Nanobody variants against an HNH endonuclease

Target, HNH endonuclease: MTDALFEIPDSERVPAAPAEQLTRGQRRQRLVDARIAASTHPLGYLPLHPQAAHGRDGDGLRCGSCRWRVTIRHHDRTYPKCHYPDHLGRHPRDTACESSDVRAWWPACHDHEEDPT

Starting nanobody, numbered sequentially along the chain: EVQLVESGGGLVQPGGSLRLSCAASGFAFRYFAMSWVRQAPGKGLEWIGRIWVDGFTDYNPSLESLVTISRDNSKNTLYLQMNSLRAEDTATYYCARDEEGDWYGGQLEFDYWGQGTTVTVSS

A model of the two together, with the target as the first chain:
């Protein structure tokens, strides 16, 4: 059973904090933002789809409409991963680490395929 | 501009039920996980739960039996159903746009919050 204790920041409009005061989540979010600003998928090694969204706002393709984004549920936890296969049918983008989590709002990578509804 | 507007708060008797709504605008709601958070008078923020884009929910284990979160993407609306309310559930309730952080590792991150709706459970 997951421990219910958690920290929620009190700030509503969070400015960039000095690096030594950032939580792990805030550091990850800065990395995601920097990669998007450099026209790179937040996973860090994938080109964006030509019609990808450019950030949290606005139009464009996102990982949330991609057939390859899967949500793995184990016990009380949810792990959104990209299962785009390699030539052997393995899922190398899912490293089982948090760093390989793929959020639905993220701009689509060049391998995006629409999820048939 | 992202806007989140909570409604449905008010005075309710102990043991009663209440449904809160959160109207979202200014962003592609269907691509974002959403959370409810509350703050009782004089206390810190308490995370209630998250609903993912596919409708799956995570709840704070201490509240899991009392709450149900749902969403209607066609109306850009997030809901919180609360049952068997107690005086300690008196709080301001906020909806928040969720960055999909690891809640069990203490990494909850929200980039936009509503102004909140106040629920008072009178004893």
């Amino acid at each position: 059973m997951t421990d219910a204790l958690f920290e929620i920041p009190d700030s509503e409009r969070v400015p960039a904090a000095p690096a030594e005061q950032l939580t792990r989540g805030q550091r990850r979010q800065r990395l995601v933002d920097a990669r998007i600003a450099a026209s790179t998928h937040p996973l860090g090694y994938l080109p964006l789809h030509p019609q990808a969204a450019h950030g949290r706002d606005g139009d464009g393709l996102r990982c949330g409409s991609c057939r390859w984004r899967v949500t793995i549920r184990h016990h009380d936890r949810t792990y959104p991963k990209c299962h785009y296969p390699d030539h052997l049918g393995r899922h190398p983008r899912d490293t089982a680490c948090e760093s390989s989590d793929v959020r639905a709002w993220w701009p689509a990578c060049h391998d995006h395929e629409e999820d048939p509804t | 501009e992202v806007q989140l507007v909570e409604s449905g708060g008010g005075l309710v008797q102990p043991g009663g039920s209440l449904r809160l709504s959160c109207a979202a605008s200014g962003f592609a709601f269907r691509y974002f996980a959403m959370s409810w958070v509350r703050q009782a008078p004089g206390k810190g923020l308490e995370w209630i739960g998250r609903i993912w884009v596919d409708g799956f929910t995570d709840y704070n284990p201490s509240l899991e039996s009392l709450v149900t979160i749902s969403r209607d993407n066609s109306k850009n609306t997030l809901y919180l159903q609360m049952n068997s309310l107690r005086a300690e559930d008196t709080a301001t309730y906020y909806c928040a746009r969720d960055e999909e952080g690891d809640w069990y590792g203490g990494q909850l991150e929200f980039d936009y919050w509503g102004q909140g709706t106040t629920v008072t459970v009178s004893s």

All structures and outcomes here were computed, so gains and losses refer to predictions rather than measured affinities.

The first design made the CDR3 swap Q107W, replacing a glutamine that lay against target R24. The calculation disfavored it. No reliable binding position emerged, perhaps because the bulky indole did not fit where a flexible amide had. The starting sequence remained the parent, meaning the best design so far and the basis for the next.

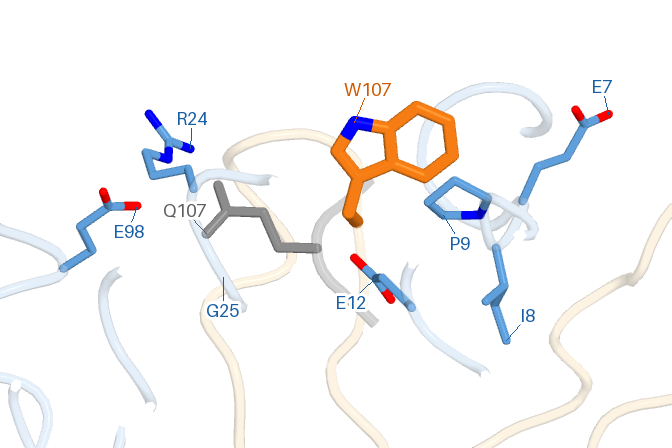
Q107W near target R24, G25 and E98, with the old side chain gray, the new one orange and target residues blue. These views use one predicted model apiece and draw its polar contacts as dashes; a bond that most other predictions lack is treated as absent in the text.

Y31Q+R97Y changed CDR1 and CDR3. Binder Y31 had contacted target R62, G64 and S65 and shared a backbone hydrogen bond with target W105, while binder R97 formed a salt bridge with target D57. The result was a predicted loss, with an uncertain pose. Losing either the ring or the charge pair could have been responsible.

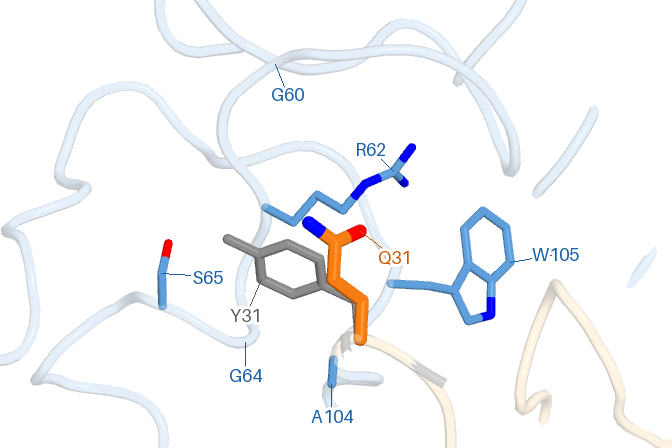
Y31Q laid onto the parent's pose, with target R62, G64, S65 and W105.

F32V+R97N replaced a CDR1 phenylalanine resting on target W105 and the same arginine paired with target D57. This design was also disfavored and could not be placed reliably. A smaller side chain may have covered the tryptophan poorly, but the two swaps were not separated.

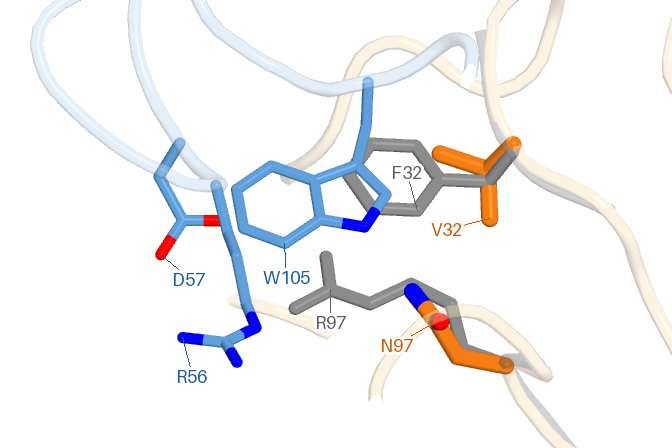
F32V+R97N laid onto the parent's pose, with target R56, D57 and W105.

D54S altered a CDR2 aspartate that only grazed target T71. It brought a predicted gain and became the parent. The serine hydrogen-bonded to T71, and the pose shifted. Binder F32 reached target A104, the backbone of binder T57 bonded to target R73, and binder R97 bonded to the backbone of target R56, while binder Y31 and V53 lost contacts. A small neutral hydroxyl probably suited this version of the loop better than an unpaired acid.

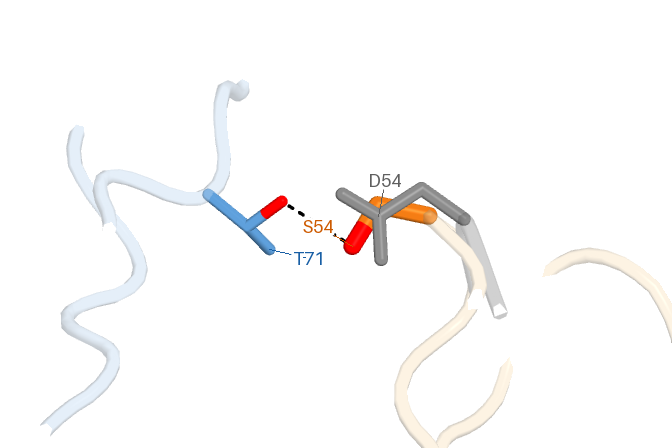
D54S beside target T71, with the old binder laid onto the new pose.

In CDR3, E99V replaced a glutamate that made a salt bridge with target R56 and a hydrogen bond from its backbone to target R103. A large predicted loss followed, with no dependable pose. Valine is short and branches next to the backbone, so it may have strained the loop while offering little in place of the charge pair.

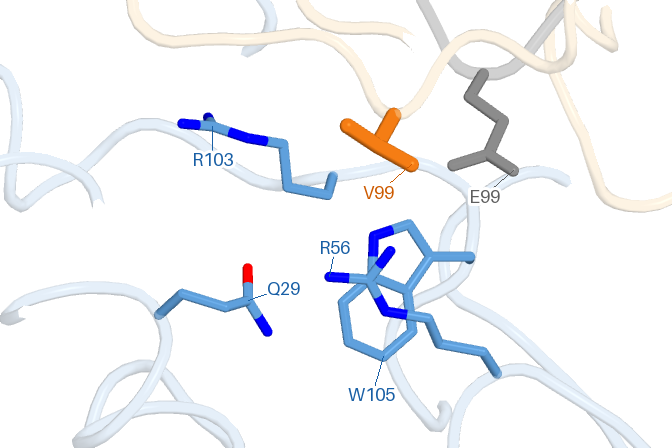
E99V with target Q29, R56, R103 and W105.

W52Y+R97A exchanged the CDR2 tryptophan lying on target T78 and P80 and the arginine bonded to the backbone of target R56. The calculation disfavored the pair. The nanobody adopted a different pose, in which neither new residue kept a consistent contact, suggesting that one or both old side chains had helped orient it.

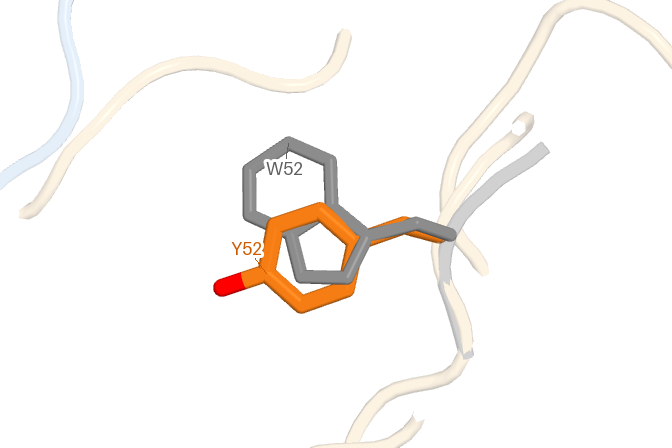
W52Y with the old binder laid onto the new pose and no target residue near enough to draw.

F32L+W52Y changed two aromatic residues, the first touching target A104 and W105 and the second target T78 and P80. The predicted loss was large, and the placement was unresolved. Reducing the contact surface of both CDR1 and CDR2 may have left too little to seat the binder.

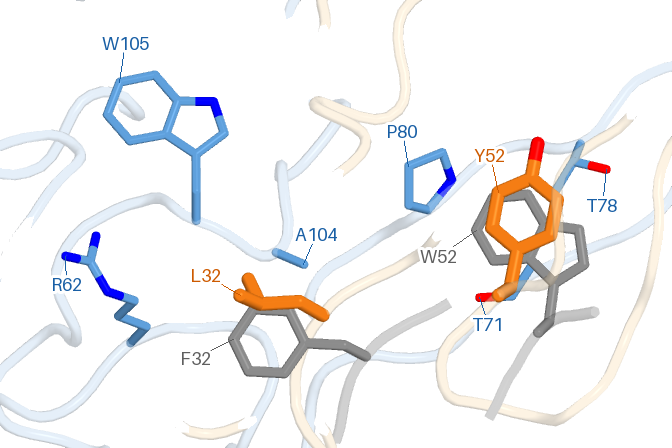
F32L+W52Y with target T78, P80, A104 and W105.

F32G+S54M replaced the ring against target A104 and W105 and the serine bonded to target T71. It was strongly disfavored and gave no trustworthy pose. Glycine has no side chain and methionine no hydroxyl, so either swap could have removed a useful interaction.

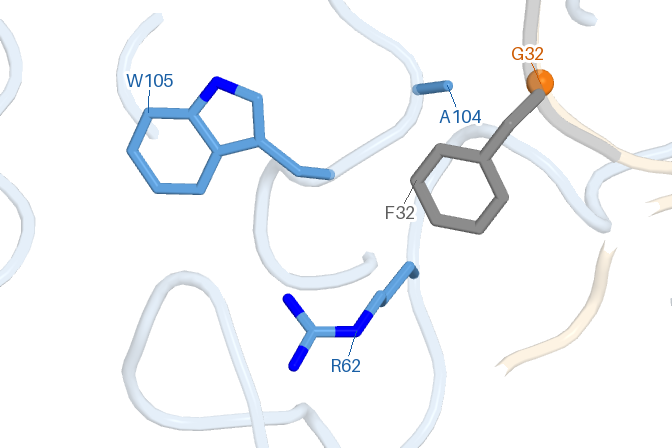
F32G laid onto the parent's pose, with target R62, A104 and W105.

W52Y was next made alone, at the contact with target T78 and P80. It produced a predicted loss and an uncertain pose. Tyrosine's single ring apparently could not stand in for the broader indole. The larger loss with F32L+W52Y suggested that F32L had carried a cost of its own.

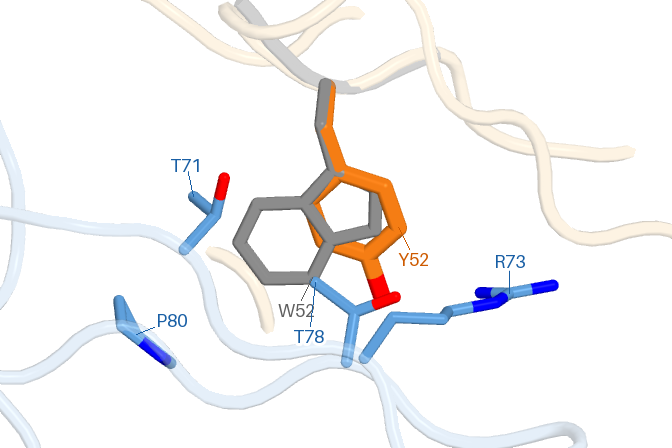
W52Y laid onto the parent's pose, with target T71, R73, T78 and P80.

V53I+E99L combined a swap at a CDR2 valine that brushed target R69 with one at the glutamate engaging target R56 and R103. The calculation favored this design, making it the parent. Binder I53 lay against target G64 and A104. Binder L99 contacted target R56 and W105, and its backbone bonded to target R103 and W105. In the shifted pose, binder Y31 regained its lost contacts and bonded to target S65, while binder S54 and R97 lost their hydrogen bonds. Leucine's longer nonpolar reach may explain the contrast with E99V, although neither swap was tested alone.

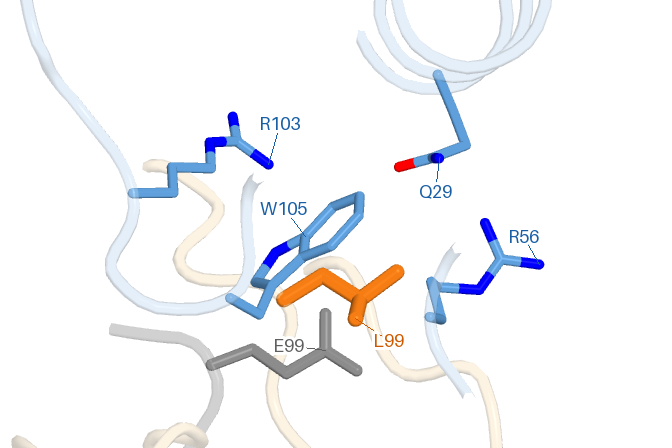
E99L with target Q29, R56, R103 and W105.

Y31I+F32W changed neighboring CDR1 rings. The tyrosine had engaged target R62, G64, S65 and W105, and the phenylalanine target R56 and W105. The outcome was a predicted loss. Binder I31 touched only target G64, binder W32 kept only target W105, and the salt bridge from binder D111 to target R56 disappeared. The original rings probably matched these target loops more closely.

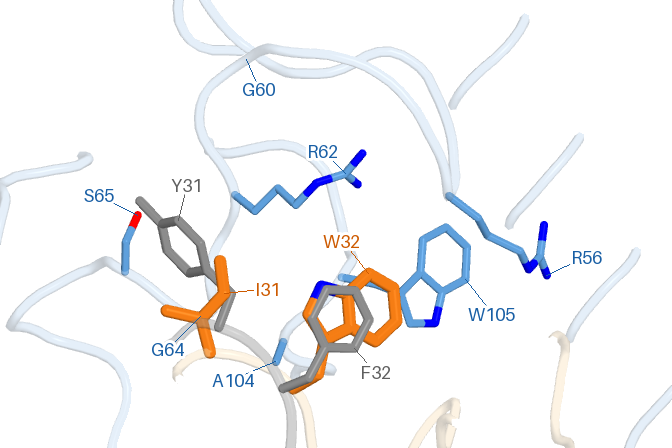
Y31I+F32W with target R56, R62, G64, S65 and W105.

Y31H+F32Y replaced the same rings along the target's R62 to S65 stretch and W105. It too was disfavored. Binder H31 still touched target G64 and S65 but made neither of the tyrosine's hydrogen bonds, and binder Y32 merely skimmed target R62. Aromatic character alone seemed insufficient here.

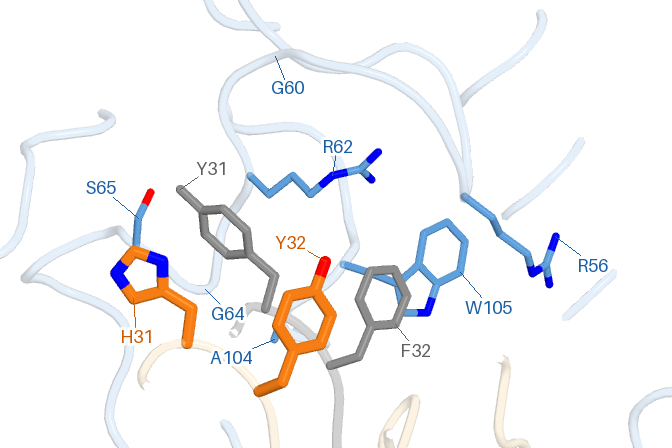
Y31H+F32Y with target R56, R62, G64, S65 and W105.

L99W+W103T altered the leucine against target R56 and W105 and a CDR3 tryptophan with no persistent target contact. The calculation strongly disfavored it and found no reliable pose. An indole at position 99 may have been too large, or binder W103 may have supported the loop's shape.

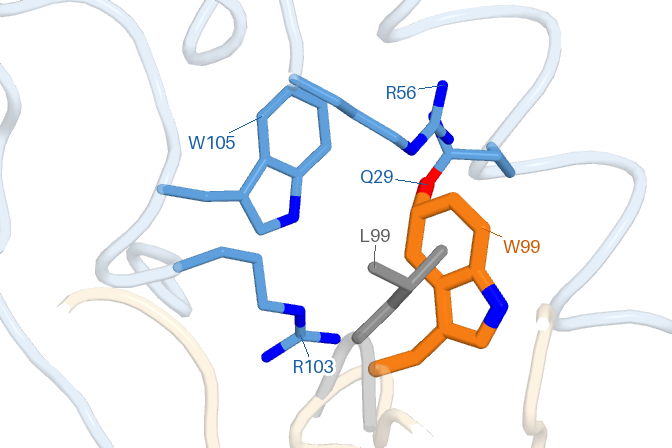
L99W with target Q29, R56, R103 and W105.

I53L+G106V changed the isoleucine on target G64 and A104 and a CDR3 glycine without a regular partner on the target. This gave a large predicted loss. Leucine kept the same partners, while binder W52 lost a hydrogen bond to target T78 and binder F110 reached target F6. These contacts did not explain so large a change. The loop may have needed glycine's flexibility.

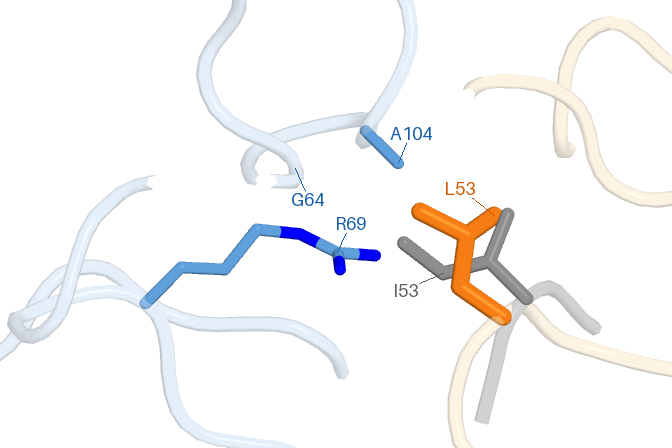
I53L with target G64, R69 and A104.

E100D+Y104D made two CDR3 swaps. Binder E100 had formed a salt bridge with target R69, leaned on target R103 and bonded to the backbone of target A104, while binder Y104 lay on target R77. The design was strongly disfavored. Binder D100 bonded to target Q29 instead, binder D104 paired with R77, and binder Y31 lost its hydrogen bonds. The shorter acid probably could not reach glutamate's partners, though losing the tyrosine may also have mattered.

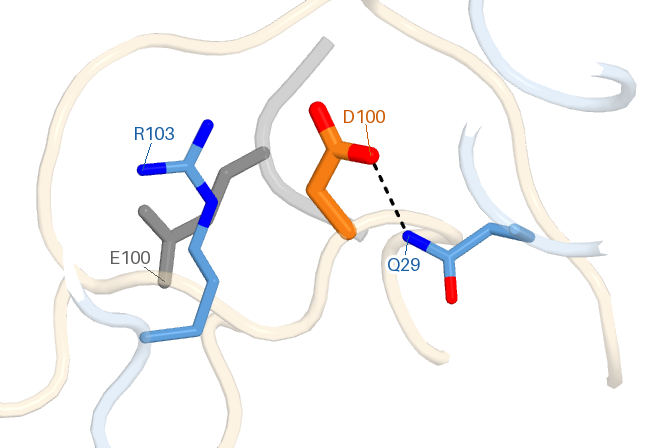
E100D near target Q29 and R103, with the old binder laid onto the new pose.

W52S+D111Q replaced the tryptophan on target T78 and P80 and the CDR3 aspartate paired with target R56. A large predicted loss resulted, leaving the pose undetermined. Removing the indole probably contributed, given the W52Y result, and neutralizing the acid may have added to the cost.

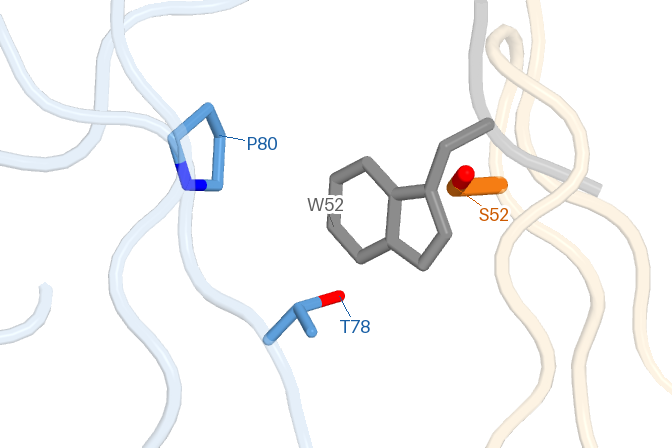
W52S with target T78 and P80.

In CDR2, S54D+D58N changed a serine that by then scarcely reached target T71 and an aspartate salt-bridged to target R73. The pair gave a predicted gain and was carried forward. Binder D54 took over the bridge to R73, and binder N58 bonded to the backbone of target D76. Binder W52 lost its bond to target T78 and its contact with target P80. Together with D54S, this suggested that one acid across these two positions was preferable to two, and that moving it freed position 58 for another interaction.

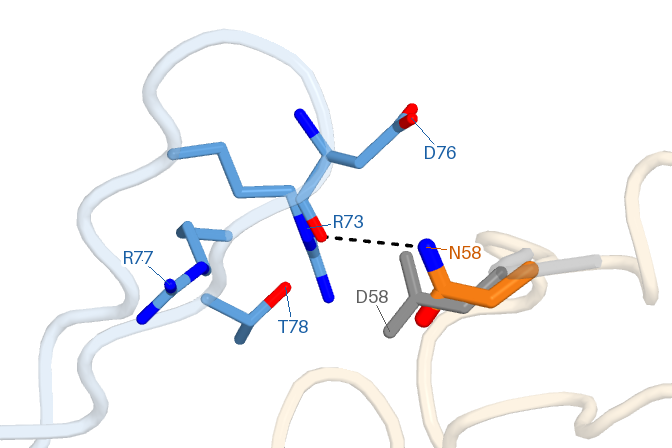
D58N with target R73, D76, R77 and T78.

R30E+L99H exchanged a CDR1 arginine lacking a stable target contact and the leucine on target R56 and W105. The calculation strongly disfavored the combination. Histidine hydrogen-bonded to target Q29 and R56 but no longer engaged W105. Polar contacts may have been a poor trade for covering that tryptophan, although the charge reversal at position 30 could also have contributed.

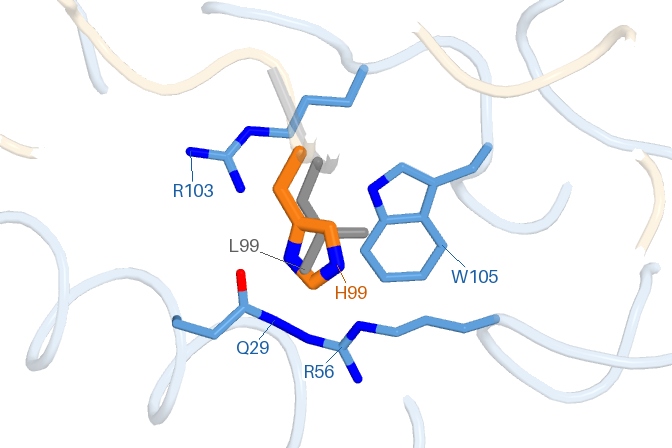
L99H with target Q29, R56, R103 and W105.

E100T+Y104M replaced the glutamate engaging target R69, R103 and A104 and the tyrosine on target R77. The predicted loss was large. Binder T100 hardly reached R103, binder M104 lay on target E98, and the shift put binder R97 near the like charge of target R56. Losing the glutamate's network, the ring or both probably displaced CDR3.

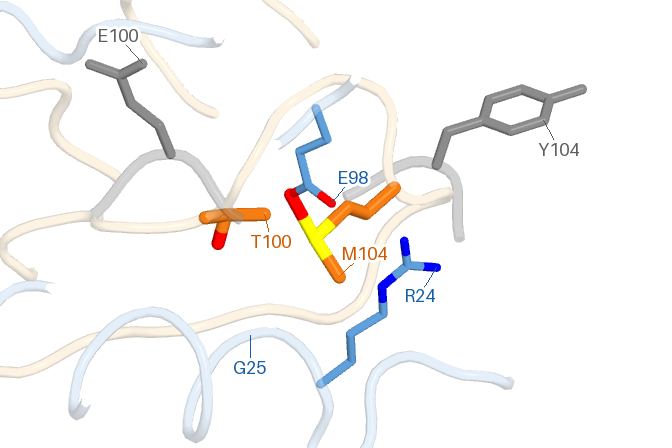
E100T+Y104M near target R24, G25 and E98, with the old binder laid onto the new pose.

The best design overall was the one produced by S54D+D58N, a large predicted gain over the start. Since position 54 had returned to aspartate, its net swaps were V53I+D58N+E99L.

Final nanobody: EVQLVESGGGLVQPGGSLRLSCAASGFAFRYFAMSWVRQAPGKGLEWIGRIWIDGFTNYNPSLESLVTISRDNSKNTLYLQMNSLRAEDTATYYCARDLEGDWYGGQLEFDYWGQGTTVTVSS

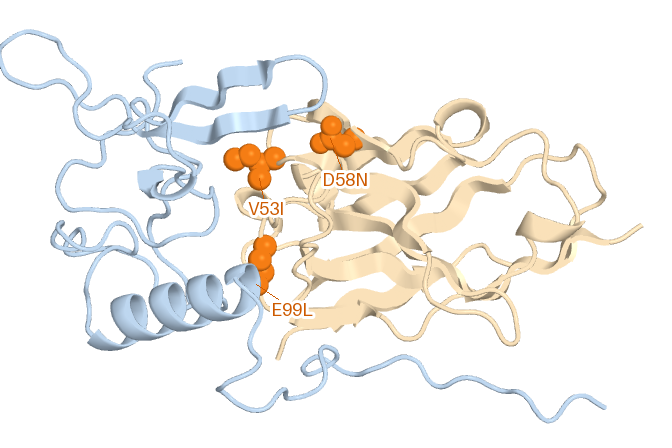
The whole final complex, with the target pale blue, the binder pale orange and side chains that differ from the start as orange spheres.

The predictions favored a binder that met this arginine-rich surface with well-placed acids and close nonpolar contacts. In the confidently modelled final interface, binder D54, E100, E109 and D111 paired with target R73, R69, R103 and R56 respectively, and binder R97 paired with target D57. Around target G64, A104 and W105, the preferred binder residues were the aromatic Y31 and F32 and the medium-sized aliphatic I53 and L99. Along target R73 to T78, they were the rings of W52, F56, W103 and Y104 and the neutral amide of N58.

The calculation disfavored a smaller ring at binder position 52, valine at 99 and tryptophan at 107. With less certainty, because the swaps came in pairs, it also argued against replacing the CDR1 rings at 31 and 32, shortening E100, removing Y104, putting a ring at 99, or changing CDR3 residues such as G106 merely because they made no target contact.